Interviewer: The target is a WYL domain-containing protein from Crateriforma: MTERELKRMRSLLMKASDPDRYAARIQYIDADGKVTDRIISPIRMTTPTTVRALCLQREEVRQFRLASIRTIELVPAHEVTMGRESEW

The starting antibody Fv, numbered sequentially along each chain, is: VH: EVQLVESGGGLVQPGGSLRLSCAASGYTFTDDEIHWVRQAPGKGLEWIGGIDPGDGYTIFSPKFKGRFTISADTSKNTAYLQMNSLRAEDTAVYYCAREDDILPFSYWGQGTLVTVSS VL: DIQMTQSPSSLSASVGDRVTITCRASSSDYRLVVHWYQQKPGKAPKLLIYSSSKLQSGVPSRFSGSRSGTDFTLTISSLQPEDFATYYCQQNLKTSTFGQGTKVEIK

The predicted pose of the binder on its target:
Amino acid sequence: MTERELKRMRSLLMKASDPDRYAARIQYIDADGKVTDRIISPIRMTTPTTVRALCLQREEVRQFRLASIRTIELVPAHEVTMGRESEW
Amino acid sequence: EVQLVESGGGLVQPGGSLRLSCAASGYTFTDDEIHWVRQAPGKGLEWIGGIDPGDGYTIFSPKFKGRFTISADTSKNTAYLQMNSLRAEDTAVYYCAREDDILPFSYWGQGTLVTVSS
Amino acid sequence: DIQMTQSPSSLSASVGDRVTITCRASSSDYRLVVHWYQQKPGKAPKLLIYSSSKLQSGVPSRFSGSRSGTDFTLTISSLQPEDFATYYCQQNLKTSTFGQGTKVEIK
């Protein structure tokens, strides 16, 4: 992954970190090499190459390696059907 | 089998310095973070900070930033906690723990005791 | 920095009792999760629950976690003699903080 590709990905993740406006749809390569589709709400970059995010489908906060993100696109937050964890 | 072994604890005088080691084995050292957590006698757990050995990036509790530093040597699969200007309240068992992408502190070492006393 | 206020500080219960331990977070960020650890005397902590409600491998199903608002709860549905320990919650949204701990004693 080139530095230019990393910079673009960080920019998209930063925009998606506003949970009232956006989430990110990603294709992610697991440790087993399996490609999965995820909707994530980024929290922060933990390193220049890893991001901590809530995975909305799995209801799991974890670290995602930017090198393992195959594709990324912004999606409007209102289009994702998953509720916020702040509900009772 | 994943294993973490702390070493370097012992008796040190106030104002002194000490370096702790966390030797890691059974996994690819640069894949996962190493964190330091301490526990004073009869007290709770206190997070100090962590390192990603893959890129050397560190994060610290605000309480410890400036006095303690964390480093890693990937040729030795070892993380270090450098403690400076030690005080009696730094007396504790010091643990290292591994965090992977999904799990927080899923593996811990046995701990090493640091006693700061005159 | 996010504070975790854990309660109670200690409790006594009988084998078979339902035990509930609570951590209250100082932040209402919905992305916040809490992890739960068990620690026995002289031993390192052991991860029980991660991301508030996920059961760690090898942990008995009597342990569960949940969230309501800023309150995060660890529940032991039927307390066993081996559950005598101190329990800690942890948040790691940006930095990490632990709760003060809850010592569970068996009557």

Designer: All structures and binding effects here are computed predictions, not measurements.

Interviewer: The first mutant pairs heavy-chain E33L with light-chain S51H. The glutamate hydrogen-bonds to target Q63, while the serine rests on target E60 and bonds to the V61 backbone. What happens?

Designer: It is far inferior by the score, so the starting design remains the parent. No reliable pose emerges. Leucine cannot replace the glutamate's hydrogen bond and histidine may crowd the serine's site, but either could be responsible.

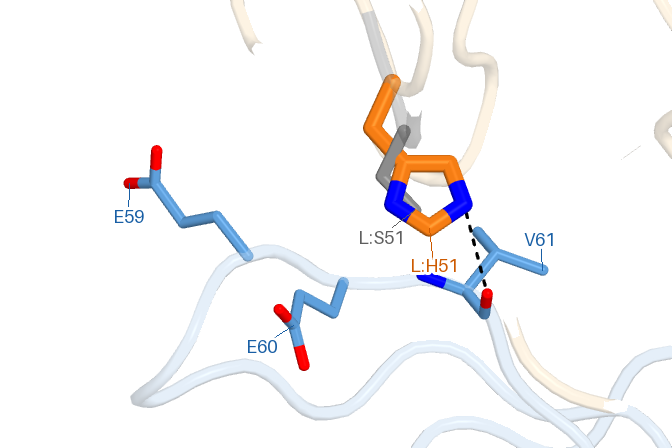
Light-chain S51H beside target E59, E60 and V61, with the old side chain gray, the new one orange and target residues blue. Here and below, any dashes link polar atoms that lie close in one sampled model; the text counts only contacts that most of the models share.

Interviewer: What about heavy-chain D31E, in CDR-H1, where the backbone hydrogen-bonds to target R65?

Designer: It is level with the parent, which stays. The bond persists, and a backbone contact probably cares little about side-chain length.

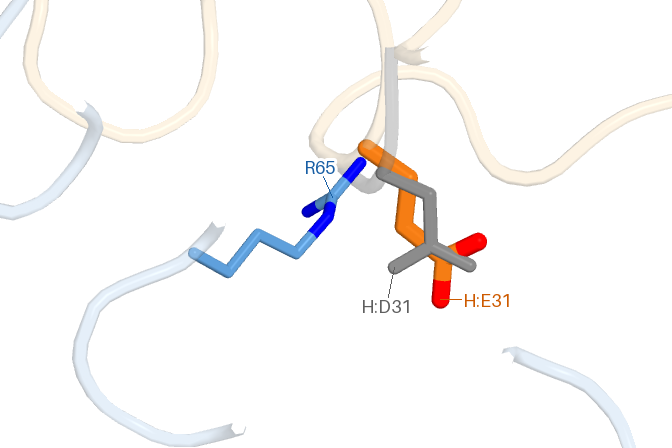
Heavy-chain D31E beside target R65.

Interviewer: Next come light-chain Y30R and K94I. The CDR-L1 tyrosine touches target P19, L54 and R84 and hydrogen-bonds to S41. The CDR-L3 lysine lies against target R44 and bonds to it through its own backbone.

Designer: This mutant is superior by the score and becomes the parent. Arginine trades the tyrosine's contacts for a salt bridge with target D20, while isoleucine keeps both R44 contacts. The bridge may help, as may removing a positive charge beside R44.

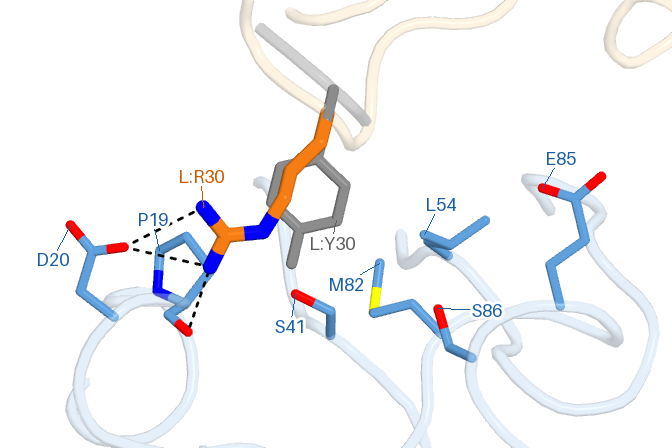
Light-chain Y30R among target residues including P19, D20, S41 and L54.

Interviewer: And heavy-chain D31E with light-chain N92D? The old residues use their backbones to bond to target R65 and R52, respectively.

Designer: The score is about the same, and neither edit is kept. The R65 bond remains and the new aspartate forms a salt bridge with R52, perhaps only repaying the cost of taking those charges out of water.

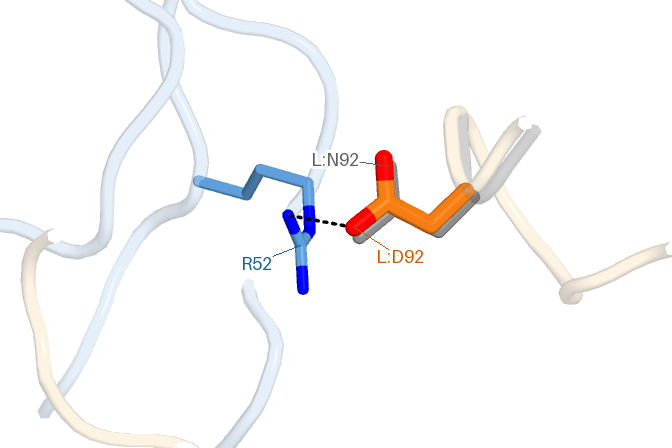
Light-chain N92D beside target R52.

Interviewer: Light-chain I94D replaces the isoleucine that leans on target R44 and makes a backbone bond to it. How does it fare?

Designer: It ties with the parent, so isoleucine stays. Aspartate retains both contacts and adds a salt bridge to R44. The backbone bond, shared by lysine, isoleucine and aspartate, may matter more than charge pairing.

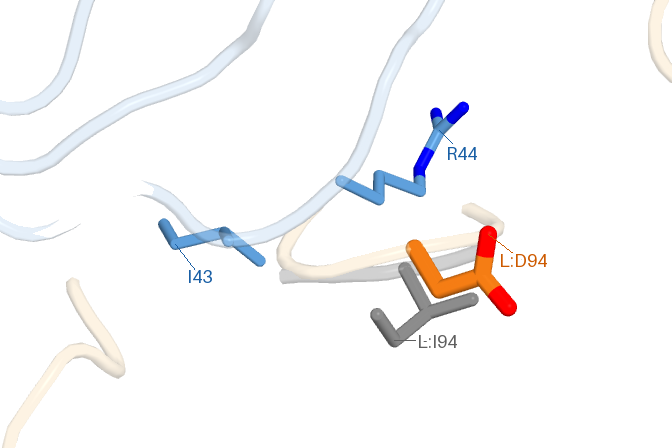
Light-chain I94D beside target I43 and R44.

Interviewer: Now heavy-chain E99Y with light-chain R30T. The CDR-H3 glutamate forms a salt bridge with target R52, and the arginine forms one with target D20.

Designer: By the score, this mutant is far inferior, and it is dropped. Its placement on the target is uncertain. Neither new side chain is charged, so losing the bridges is a plausible cause, though their shares are unknown.

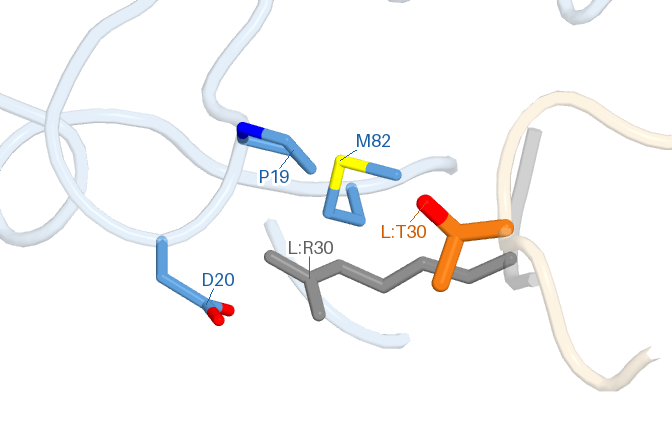
Light-chain R30T, laid onto the parent's pose, near target P19, D20 and M82.

Interviewer: What does heavy-chain I102V do? That CDR-H3 isoleucine sits against target R62.

Designer: The score hardly moves, and the parent stands. Valine still reaches R62, suggesting that the extra carbon contributes little.

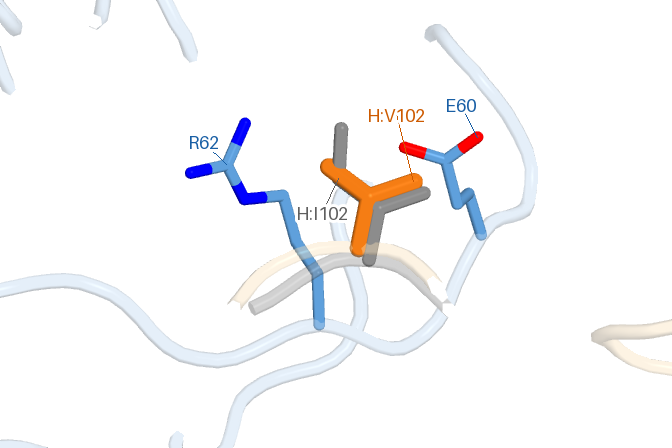
Heavy-chain I102V beside target E60 and R62.

Interviewer: Take light-chain R30H and Y50I. The arginine pairs with target D20, and the framework tyrosine just grazes target E60.

Designer: The pair is inferior by the score and is set aside. Histidine rests on target P19 without the D20 bridge, and isoleucine only brushes E60. Elsewhere, heavy-chain D55 loses its bond to target T47, heavy-chain D101 its bridge to target R62, and light-chain R31 its contact with target P19. Either edit may shift the wider interface.

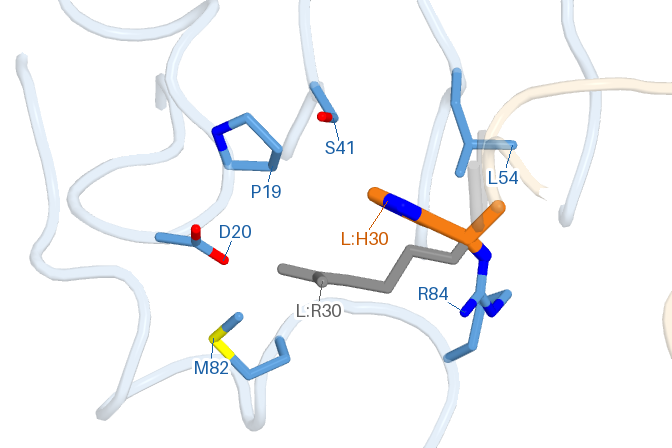
Light-chain R30H among target residues including P19, D20 and S41.

Interviewer: How about heavy-chain Y57W and D101Y? The CDR-H2 tyrosine covers target T46, T47 and P48. The CDR-H3 aspartate bridges target R62 and R65 and bonds backbone to backbone with Q63.

Designer: That mutant is far inferior by the score, leaving the parent in place. There is no trustworthy pose to inspect. I suspect the loss of an acid serving both arginines, but the bulkier tryptophan could also contribute.

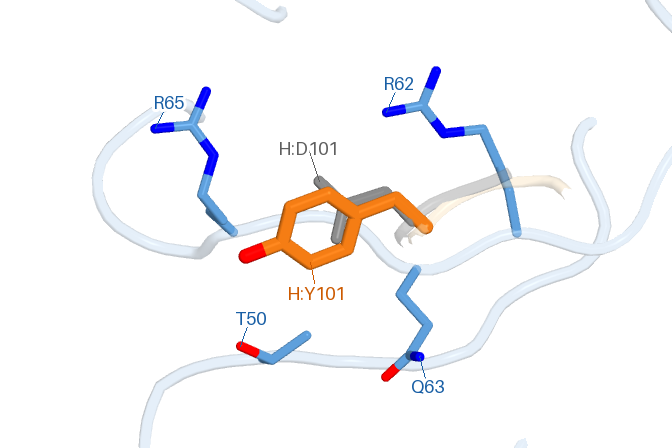
Heavy-chain D101Y near target T50, R62, Q63 and R65.

Interviewer: Next are light-chain K54H and L93F. The CDR-L2 lysine hydrogen-bonds to the backbone of target R58, and the CDR-L3 leucine touches target I43.

Designer: Together they are superior by the score, and both carry forward. Histidine bonds to the backbones of target R58 and E59. Phenylalanine stays on I43 and makes a backbone bond to target R44. Added hydrogen bonding or fuller hydrophobic cover could explain the gain.

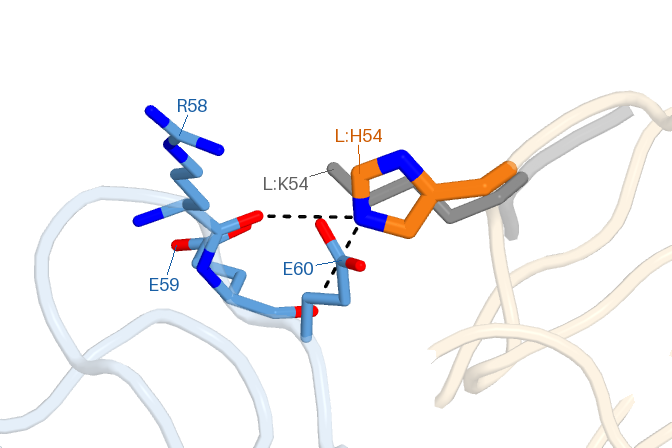
Light-chain K54H beside target R58, E59 and E60.

Interviewer: And heavy-chain Y57V, at the tyrosine lying across target T46, T47 and P48?

Designer: It proves superior by the score and becomes the parent. Valine touches only T47, so the contacts do not explain the gain. Perhaps a compact, branched side chain fits this spot with less strain.

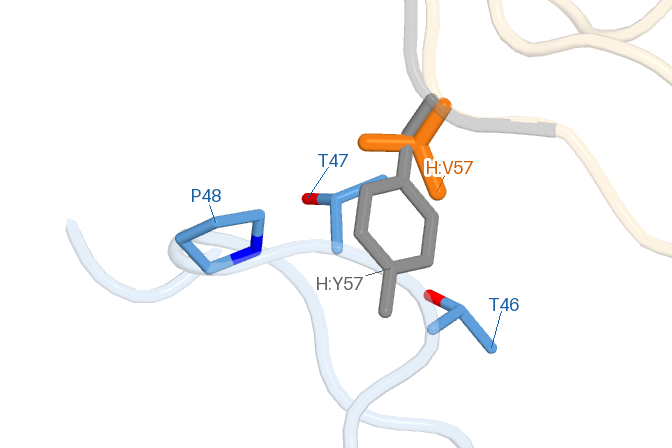
Heavy-chain Y57V beside target T46, T47 and P48.

Interviewer: Consider heavy-chain I102E with light-chain F93Y. The isoleucine contacts target R62, and the phenylalanine target I43.

Designer: The result is on a par with the parent, and neither is adopted. Both contacts survive and glutamate adds a salt bridge to R62, but heavy-chain D101 no longer rests against target Q63. Gains and losses may cancel.

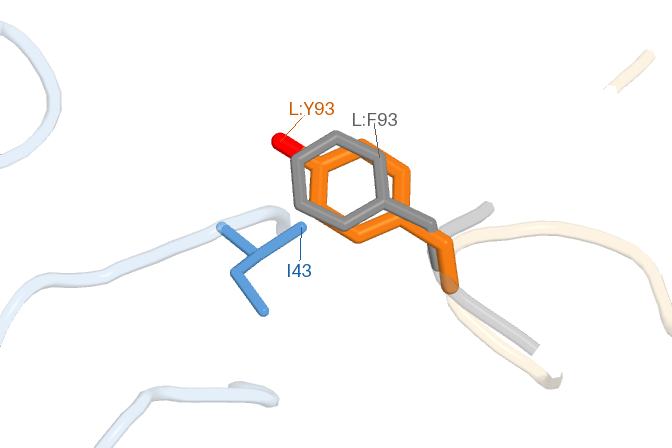
Light-chain F93Y beside target I43.

Interviewer: What of heavy-chain D55E? This CDR-H2 aspartate touches target T47 and hydrogen-bonds to it.

Designer: By the score it is superior, giving a new parent. Glutamate touches and bonds to both target T47 and T49. With the charge unchanged, the longer reach is the likely benefit.

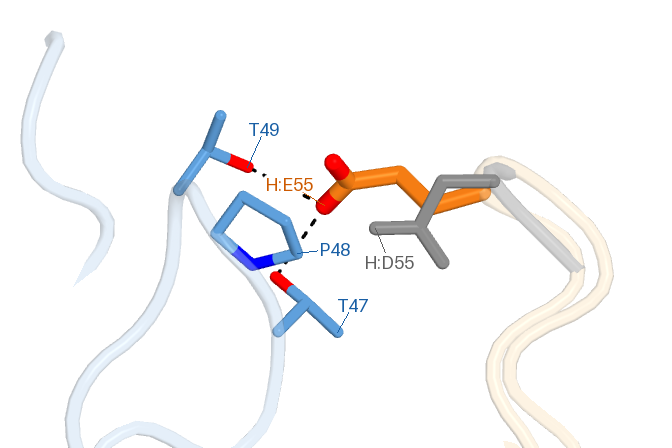
Heavy-chain D55E beside target T47, P48 and T49.

Interviewer: Now heavy-chain I102L and light-chain Y50H. The isoleucine lies on target R62, and in this parent the tyrosine sits against target E60.

Designer: This mutant is far inferior by the score and is discarded. Leucine still meets R62, but the new histidine scarcely reaches E60. Light-chain H54 also swaps its bond to the target E59 backbone for simple contact. These small shifts do not fully explain so large a drop, and neither edit can be singled out.

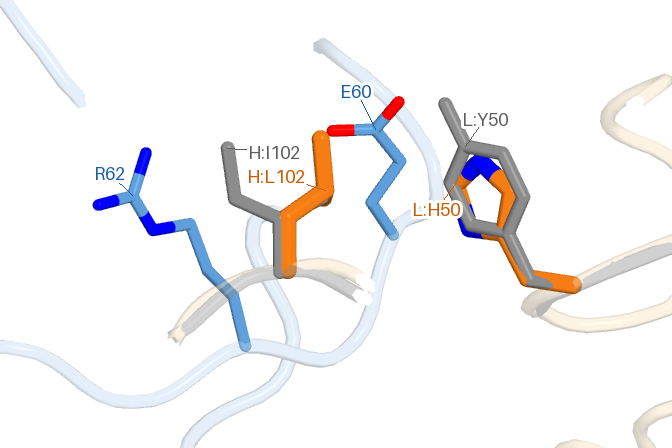
Heavy-chain I102L and light-chain Y50H beside target E60 and R62.

Interviewer: What follows from heavy-chain D52Y with light-chain S51N? The aspartate touches target T47, while the serine touches target E60 and bonds to the V61 backbone.

Designer: The combination is inferior by the score, so the parent stays. Those contacts persist, and asparagine also presses against V61. However, light-chain Y50 loses its packing against target E60, and light-chain H54 its bond to the target E59 backbone. Extra bulk may displace these neighbours.

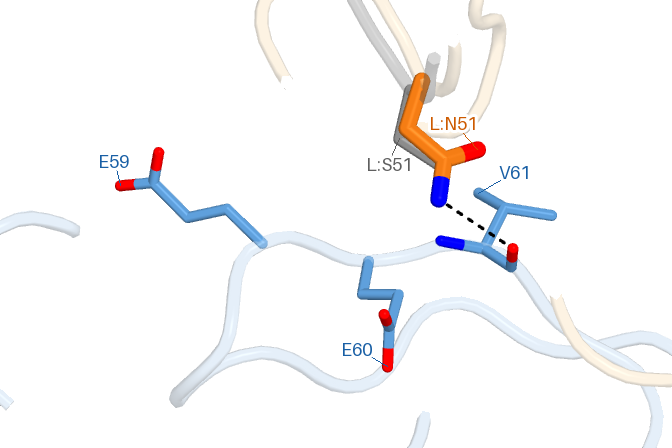
Light-chain S51N beside target E59, E60 and V61.

Interviewer: And light-chain R31F with N92D? The CDR-L1 arginine bonds to the backbones of target S17 and P42 and nestles against P19, S41, I43 and L54. The asparagine now only skims target R52.

Designer: The mutant is far inferior by the score and is not kept. No dependable pose is found. Since N92D was tolerated in an earlier pairing, suspicion falls on phenylalanine, whose ring cannot supply arginine's hydrogen bonds.

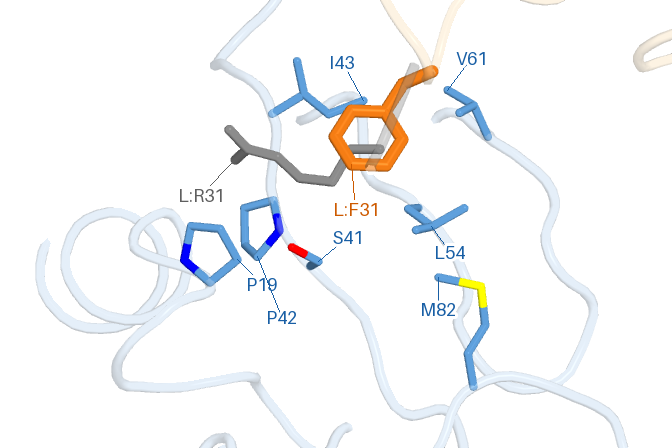
Light-chain R31F among target residues including P19, S41, P42, I43 and L54.

Interviewer: Which design is best overall?

Designer: The one carrying heavy-chain D55E and Y57V with light-chain Y30R, K54H, L93F and K94I: VH: EVQLVESGGGLVQPGGSLRLSCAASGYTFTDDEIHWVRQAPGKGLEWIGGIDPGEGVTIFSPKFKGRFTISADTSKNTAYLQMNSLRAEDTAVYYCAREDDILPFSYWGQGTLVTVSS VL: DIQMTQSPSSLSASVGDRVTITCRASSSDRRLVVHWYQQKPGKAPKLLIYSSSHLQSGVPSRFSGSRSGTDFTLTISSLQPEDFATYYCQQNFITSTFGQGTKVEIK

It is far superior to the start by the score, and its interface is predicted with confidence.

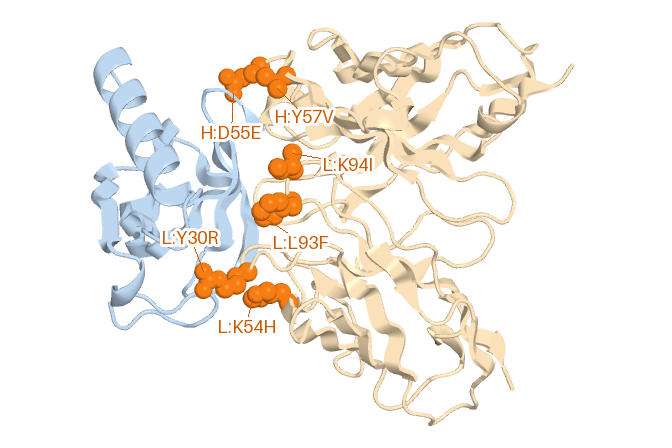
The final complex, with the target pale blue, the binder pale orange and side chains that differ from the start as orange spheres.

Interviewer: So what does this target want from a binder?

Designer: The predictions favor heavy-chain acids facing its arginine-rich strands: E99 for target R52, D101 for target R62 and R65, and E33 for target Q63. On the light chain, they favor R31 reaching the target backbone and R30 pairing with target D20, alongside H54 for hydrogen bonds and F93 and I94 against target I43 and R44. Those preferences are inferred from paired edits. The cleanest evidence lies around target T47, where the longer acid at heavy-chain 55 and the compact valine at 57 each help alone.

The predictions argue against replacing those charged anchors with uncharged side chains, and suggest caution at light-chain Y50 and S51, beside target E60. Extra acids facing target R44, R52 or R62 form modelled salt bridges, but bring no evident gain in predicted binding.